# Side-chain variants of a minibinder against RaiA

The target was the bacterial ribosome-associated translation inhibitor RaiA.

Target sequence: MKLSISYKHVESHKPVEIEVERHVGKLGKLLQSYSPDLVQLHGAFSKHPRTDENSCSLNLSLPTGTLHATGTGATVRASCKKAFSELEAQVKKHQSKLRKDYEWKRKRPLPRAQAIP

Starting binder sequence: DGRFSIILFVGPNEDGKILYSLALFDEREGRRAFRASRVRDESEGDEDLDREAREAAREAVRRGLISEREAEFLVRFMKEAVRRQEERERASQ

Predicted structure:
Amino acid sequence: MKLSISYKHVESHKPVEIEVERHVGKLGKLLQSYSPDLVQLHGAFSKHPRTDENSCSLNLSLPTGTLHATGTGATVRASCKKAFSELEAQVKKHQSKLRKDYEWKRKRPLPRAQAIP
Amino acid sequence: DGRFSIILFVGPNEDGKILYSLALFDEREGRRAFRASRVRDESEGDEDLDREAREAAREAVRRGLISEREAEFLVRFMKEAVRRQEERERASQ
């Protein structure tokens, strides 16, 4: 999959890189059923200038739809973990819904005139 | 290829210049297989960005991590991301 991660007002880029890479593997395993060319993640990390609150916003583009997750916290690590945990839950829910649609179609065979051996 | 994720990190460094880092993450091994980074000087133009993006993509192709087709996409992906970051920096000033 392809990830584009932007950040601003953070103290260093290194925590952003470390924390994103910590979660990429698990997300990739959840999305193995998609062609990697068709999976894109846009992430944005920022730190609020008044509160010093970190935020992480994730937008996942799939052939079957888009998913959006956010997380906030006192650190880049906390905001990233919350956002990715939410996104992973949404991915699992999204795929479970699609699996039901696929299984429904398999259990309702086409009319006999359309079935060709 | 489904083995590597392409990750681009873009944002300001401590001097306010654009830092971008390309990482190729090996999803099978769960670790980074390739990293290249560059600080973009504000005196650099579009031709400099194009050259830098192509150099990073060519190195990744040379190491067998991406195909030539993926390299063309990567160059466009990097250039768009850097330009988008420059717009965000101007808008926040």

Every structure and binding outcome reported here came from computational prediction, not from measurement.

## 1. Isoleucine 7 to tryptophan

In the binder's first strand, isoleucine 7, which lay against target Leu3 and Val24, was changed to tryptophan. The edit gave a severely compromised predicted affinity, and the starting sequence remained the working design. The variant could not be placed reliably on the target, probably because the indole was too large for this hydrophobic site.

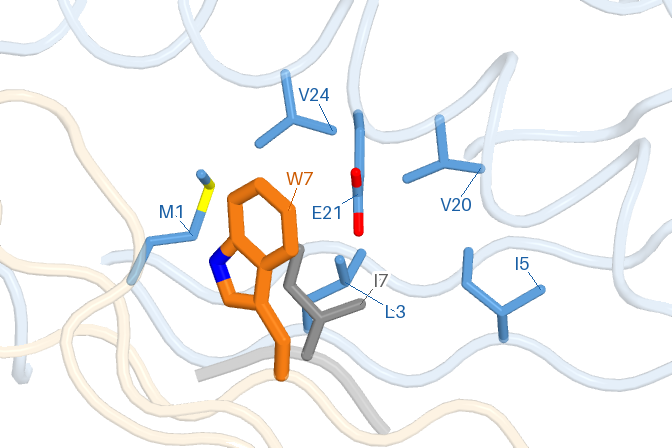
Isoleucine 7 (gray) to tryptophan (orange), with target residues including Leu3, Ile5, Val20 and Val24 in blue. Only one of the repeated predictions is pictured each time, with dashes for its possible hydrogen bonds; the discussion ignores those that don't recur across predictions.

## 2. Phenylalanine 9 to arginine and arginine 88 to alanine

The binder's Phe9, in the first strand, contacted target Ile5, Val16, Glu17 and Val20, while its Arg88, in the second helix, grazed target Ser6. According to the model, the two edits likely diminished binding greatly, and neither was kept. No dependable bound arrangement emerged. Placing a charge in a largely hydrophobic pocket was the likeliest cause, although the edits were not tested separately.

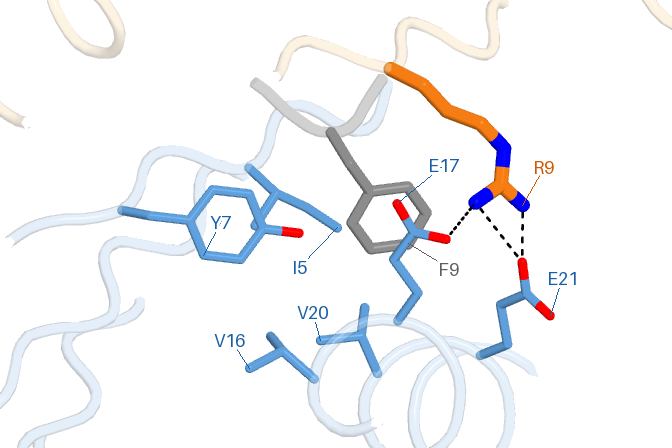
Phenylalanine 9 to arginine, with target Ile5, Val16, Glu17 and Val20.

## 3. Arginine 32 to lysine

Arginine 32, in the binder's third strand, lay along target Glu21 and formed a salt bridge with it. With lysine in its place, the predicted association deteriorated sharply, so arginine was retained. Lys32 kept both interactions, but binder Ser21 lost its hydrogen bond to target Glu17, and binder Phe25 lost contact with target Glu21. The broader guanidinium group may have helped organize these neighbors in a way that charge alone could not.

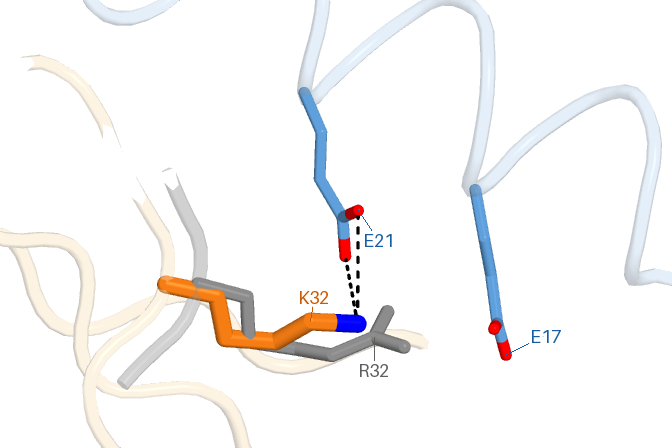
Arginine 32 to lysine, with target Glu17 and Glu21.

## 4. Glutamate 27 to glutamine

Glutamate 27 sat in a binder loop, in marginal contact with target Met1 and Gly28. Changing it to glutamine was predicted to be an improvement, and this variant became the working design. Gln27 formed a hydrogen bond to the backbone of target Val24. An amide can donate a hydrogen bond to a backbone carbonyl whereas a carboxylate cannot, which plausibly explained the gain.

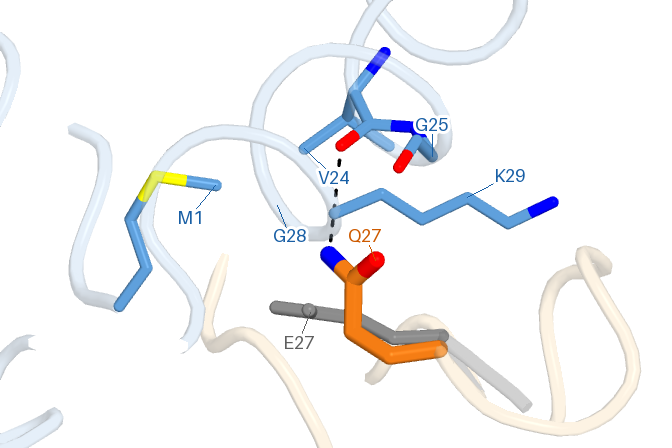
Glutamate 27 to glutamine, with target Met1, Val24 and Gly28.

## 5. Isoleucine 6 to glycine and arginine 84 to leucine

Binder Ile6, in the first strand, made backbone hydrogen bonds with target Met1 and Leu3, and binder Arg84, in the second helix, brushed target His42. Applied together, the edits were predicted to be detrimental to binding and were dropped. Gly6 preserved the backbone bonds, while Leu84 had no consistent target contact. Glycine may have loosened the pairing strand, but a cost from removing the arginine could not be excluded.

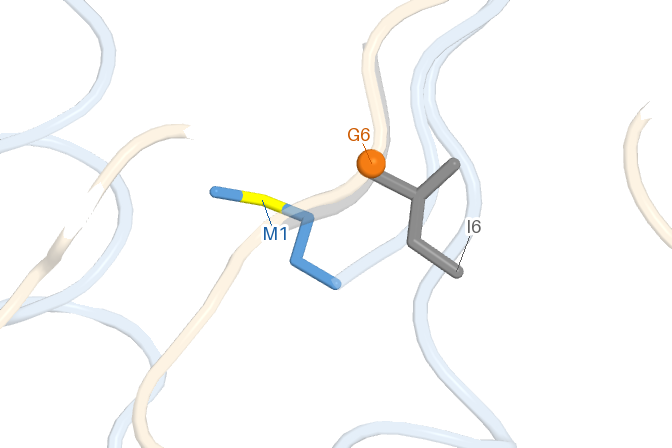
Isoleucine 6 to glycine, with target Met1.

## 6. Serine 21 to threonine and phenylalanine 73 to lysine

Ser21, in the binder's second strand, was hydrogen-bonded to target Glu17, and Phe73, in its second helix, rested against target Lys2. Introduced together, the edits were an improvement for modelled binding, and both were carried forward. Lys73 formed a salt bridge with target Asp37. Thr21 only skimmed target Glu17, which gained a salt bridge with binder Arg32. Better charge pairing probably outweighed the lost hydrogen bond, though neither edit could be credited alone.

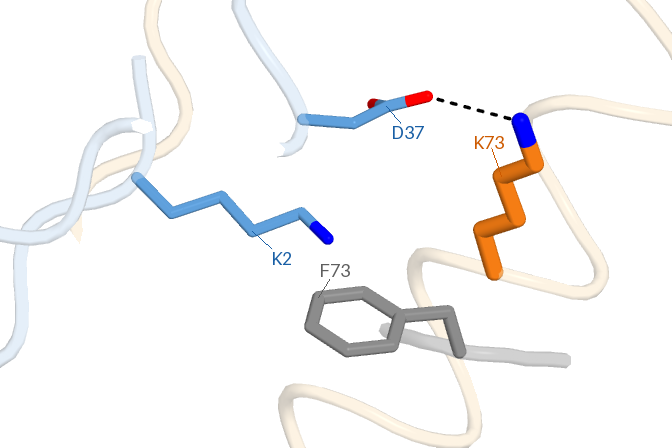
Phenylalanine 73 to lysine, with target Lys2 and Asp37.

## 7. Valine 10 to tryptophan and glycine 11 to tryptophan

In the binder's first strand, Val10 made backbone hydrogen bonds with target Ile5 and Tyr7, and Gly11 lightly touched the same tyrosine. The two tryptophans gave a heavily compromised computed affinity and were discarded. The model found no convincing complex. Adjacent bulky rings may have obstructed strand pairing, although either might have been enough.

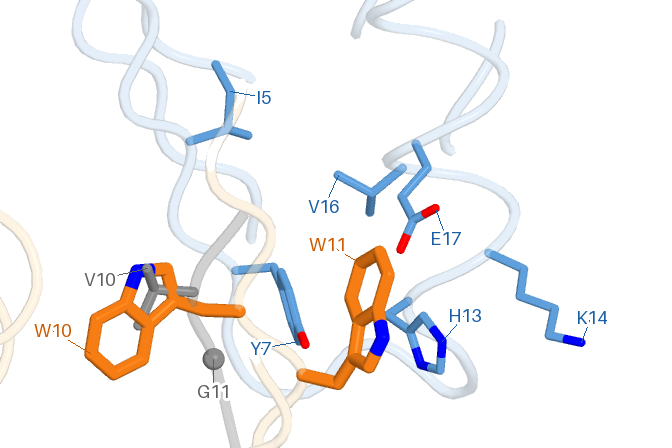
Valine 10 to tryptophan and glycine 11 to tryptophan, superimposed on the earlier design's pose, with target Ile5, Tyr7, His13 and Val16.

## 8. Isoleucine 7 to leucine

Binder isoleucine 7, still in contact with target Leu3 and Val24, was changed to leucine. The model indicated that this likely had no appreciable effect on binding, and isoleucine stayed. Leu7 reached the same two residues, although binder Phe25 lost contact with target Glu21. Taken with variant 1, this suggested that the site accepted a different aliphatic shape but not much more volume.

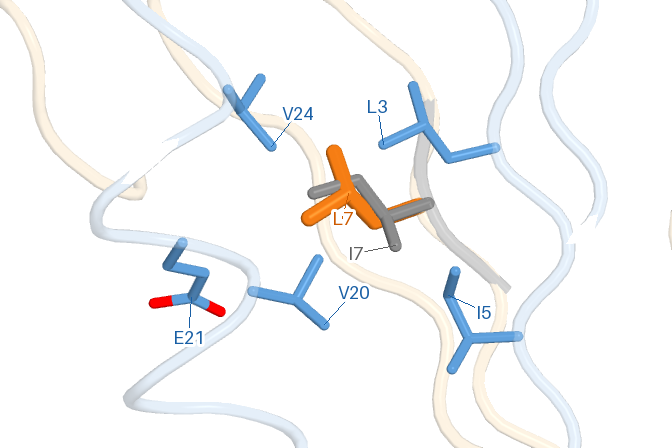
Isoleucine 7 to leucine, with target Leu3, Ile5, Val20 and Val24.

## 9. Serine 92 to glutamate

Serine 92, at the end of the binder's second helix, made only slight contact with target Lys8. With glutamate there, the predicted association seemed to hold, and the working design was unchanged. Glu92 formed a salt bridge with that lysine. An ion pair so near the chain terminus may have been too mobile and solvated to add much.

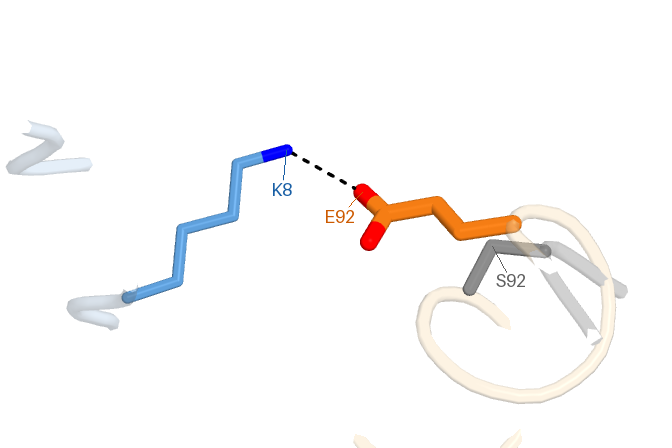
Serine 92 to glutamate, with target Lys8.

## 10. Isoleucine 6 to tryptophan

In the working design, Ile6 contacted target Lys2 as well as pairing with the backbone of target Met1 and Leu3. Its change to tryptophan was likely an improvement for predicted binding and was adopted. Trp6 had the same partners, so the contacts alone did not explain the gain. The indole may have offered a broader surface to the aliphatic part of the lysine.

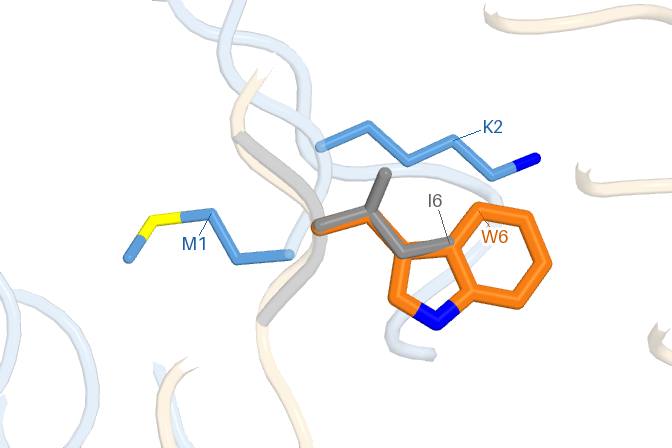
Isoleucine 6 to tryptophan, with target Met1 and Lys2.

## 11. Valine 10 to methionine and glutamine 27 to leucine

Binder Val10 paired with target Ile5 and Tyr7, and binder Gln27 was hydrogen-bonded to the backbone of target Val24. Applied jointly, the edits were predicted to be neutral for binding and were not retained. Met10 kept the pairing and reached target Ser4, while Leu27 made a nonpolar contact with target Val24 in place of the hydrogen bond. Binder Ile7 and Phe25 lost contact with target Val24 and Gly25, respectively, so gains and losses may have cancelled.

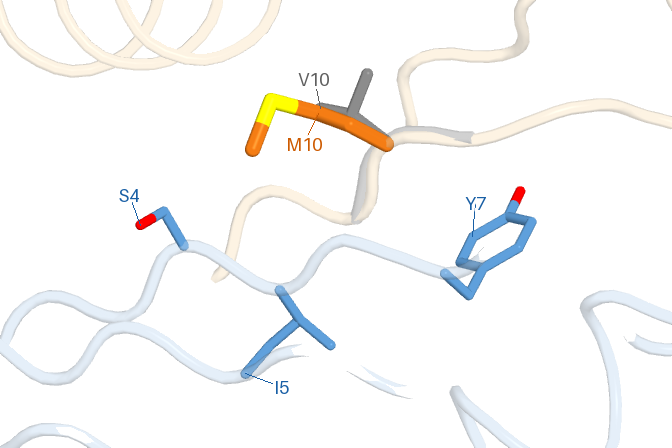
Valine 10 to methionine, with target Ser4, Ile5 and Tyr7.

## 12. Proline 12 to arginine

Proline 12, late in the binder's first strand, leaned against target Tyr7. Introducing arginine was a neutral change for computed binding, and proline was kept. Arg12 made only glancing contact with the tyrosine, which suggested that close packing at this position contributed little.

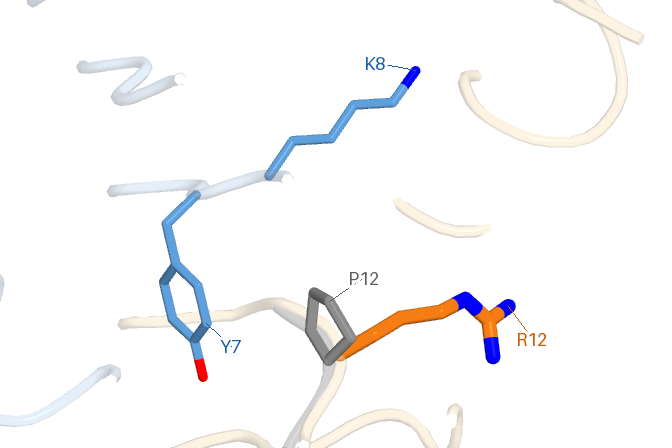
Proline 12 to arginine, with target Tyr7 and Lys8.

## 13. Tryptophan 6 to leucine and phenylalanine 25 to tryptophan

Binder Trp6 paired with target Met1 and Leu3 and lay against Lys2, while Phe25, in the binder's second strand, covered target Glu21, Val24 and Gly25. Together the edits gave a compromised predicted affinity, and both were rejected. Leu6 kept the same partners, but Trp25 no longer reached target Gly25. Binder Arg32 lost its salt bridge to target Glu17 and its packing against Glu21, and binder Ser5 lost contact with target Met1. Binder Phe77 gained a contact with target Ser4. The larger ring may have disturbed the fit against the target helix, although removing the favorable Trp6 could also have been responsible.

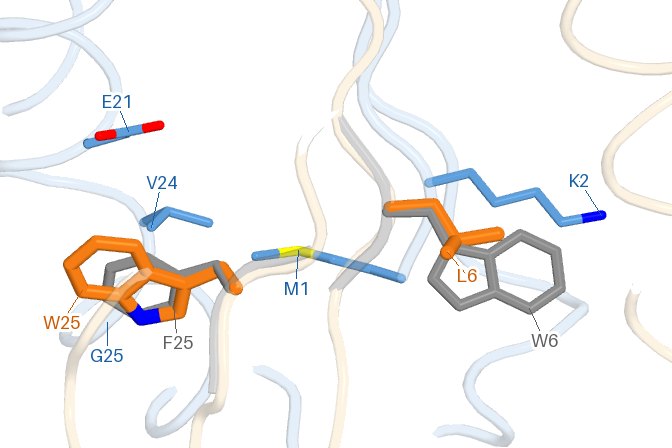
Tryptophan 6 to leucine and phenylalanine 25 to tryptophan, with target Met1, Lys2, Glu21, Val24 and Gly25.

## 14. Alanine 56 to isoleucine and glutamine 85 to tyrosine

Ala56, in the binder's first helix, had no persistent target contact, and Gln85, in its second helix, just reached target Ser6. According to the model, the edits likely enhanced binding, and both entered the working design. Tyr85 and binder Val10 now lay against target Ser6, while Ile56 still did not engage the target. The aromatic ring probably extended the packing over the target strand, but Ile56 might also have helped by stabilizing the binder's fold.

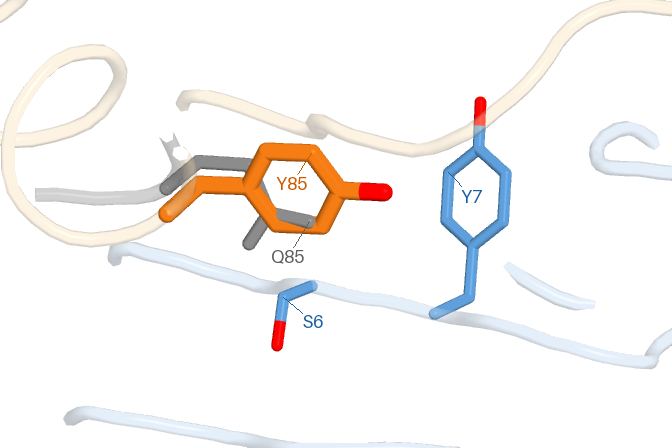
Glutamine 85 to tyrosine, with target Ser6 and Tyr7.

## 15. Phenylalanine 77 to tryptophan

Phenylalanine 77, in the binder's second helix, contacted target Lys2 and Leu3. With tryptophan substituted, the modelled association seemed to hold, and the edit was not carried forward. Trp77 touched the same residues, while binder Val10 lost its contact with target Ser6. The site apparently had room for a larger ring but gained nothing from it.

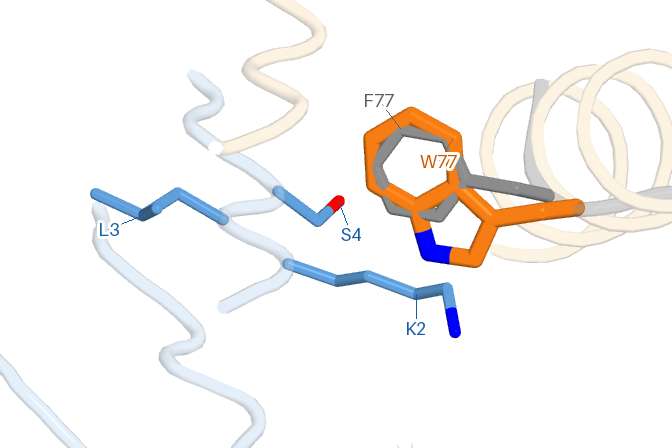
Phenylalanine 77 to tryptophan, with target Lys2, Leu3 and Ser4.

## 16. Valine 10 to tyrosine

Binder Val10 touched target Ser6 in addition to its backbone bonds with target Ile5 and Tyr7. Changing it to tyrosine was predicted to be a wash, so valine remained. Tyr10 kept the backbone bonds but not the serine contact. Binder Gly11 gained a backbone hydrogen bond to target Tyr7, and binder Tyr85 met target Ser4 and hydrogen-bonded to its backbone. These gains were perhaps offset as binder Phe77 parted from target Leu3 and binder Arg84 from target His42.

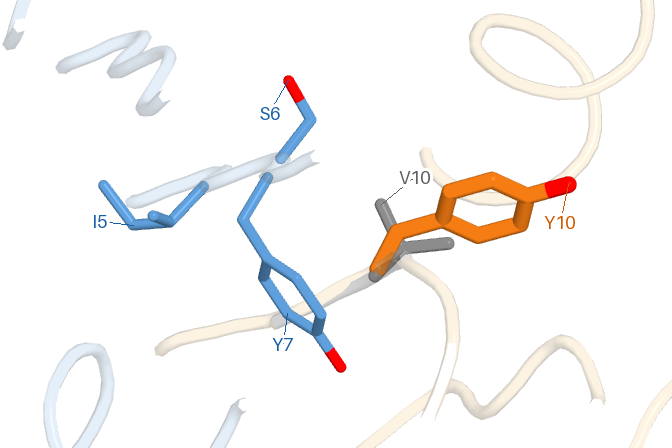
Valine 10 to tyrosine, with target Ile5, Ser6 and Tyr7.

## 17. Arginine 84 to threonine

Binder arginine 84, which rested against target His42, was changed to threonine. Applied to the working design, the edit was predicted to be neutral for binding and was not adopted. Thr84 made no stable contact with the target, so the histidine contact seemed dispensable. This pointed to Gly6 as the likelier source of the loss in variant 5, although both the background and the replacement at position 84 differed.

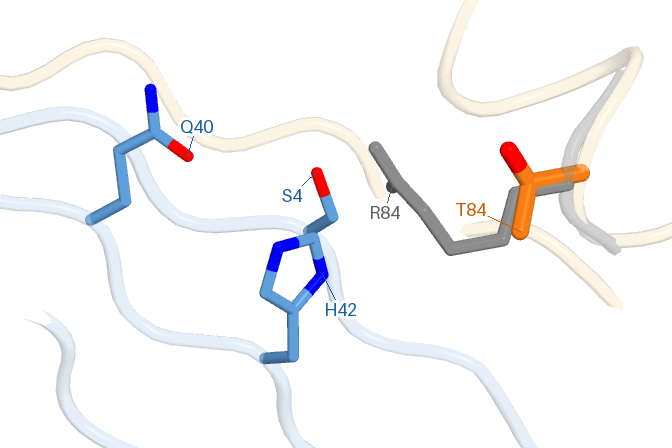
Arginine 84 to threonine, with target Ser4, Gln40 and His42.

## The best design and the preferences of RaiA

Variant 14 was the best overall, with a confidently modelled interface and far better predicted binding than the starting binder. It differed from the start at Trp6, Thr21, Gln27, Ile56, Lys73 and Tyr85.

Final binder sequence: DGRFSWILFVGPNEDGKILYTLALFDQREGRRAFRASRVRDESEGDEDLDREAREIAREAVRRGLISEREAEKLVRFMKEAVRRYEERERASQ

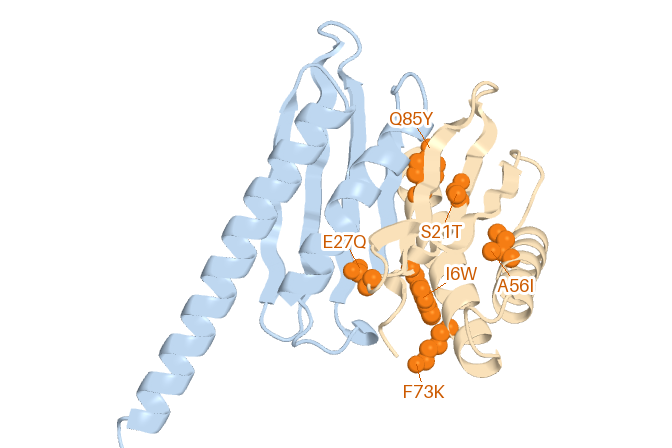
The final complex, with the target in pale blue, the binder in pale orange and side chains that differ from the start as orange spheres.

The predictions favored a binder strand whose positions 6, 8 and 10 paired with the target backbone from Met1 to Tyr7. Along that strand, they favored tryptophan at 6 against target Lys2, a medium aliphatic residue at 7 against target Leu3 and Val24, and phenylalanine at 9 between the target's strand and helix. Binder position 10 tolerated valine, methionine or tyrosine.

Against the target helix, the preferred binder offered Phe25 for packing, Gln27 for a backbone hydrogen bond, and Arg32 and Arg35 for the acidic patch of target Glu17 and Glu21. On the binder's second helix, a lysine at 73 facing target Asp37 and a tyrosine at 85 over target Ser6 each belonged to a favorable pair of edits. Either phenylalanine or tryptophan served at binder position 77, and single edits at 12, 84 and 92 made little difference.

The predictions most strongly disfavored tryptophan at binder position 7 and lysine in place of Arg32. On the less direct evidence of paired edits, they also argued against glycine at 6, arginine at 9, adjacent tryptophans at 10 and 11, and possibly tryptophan at 25.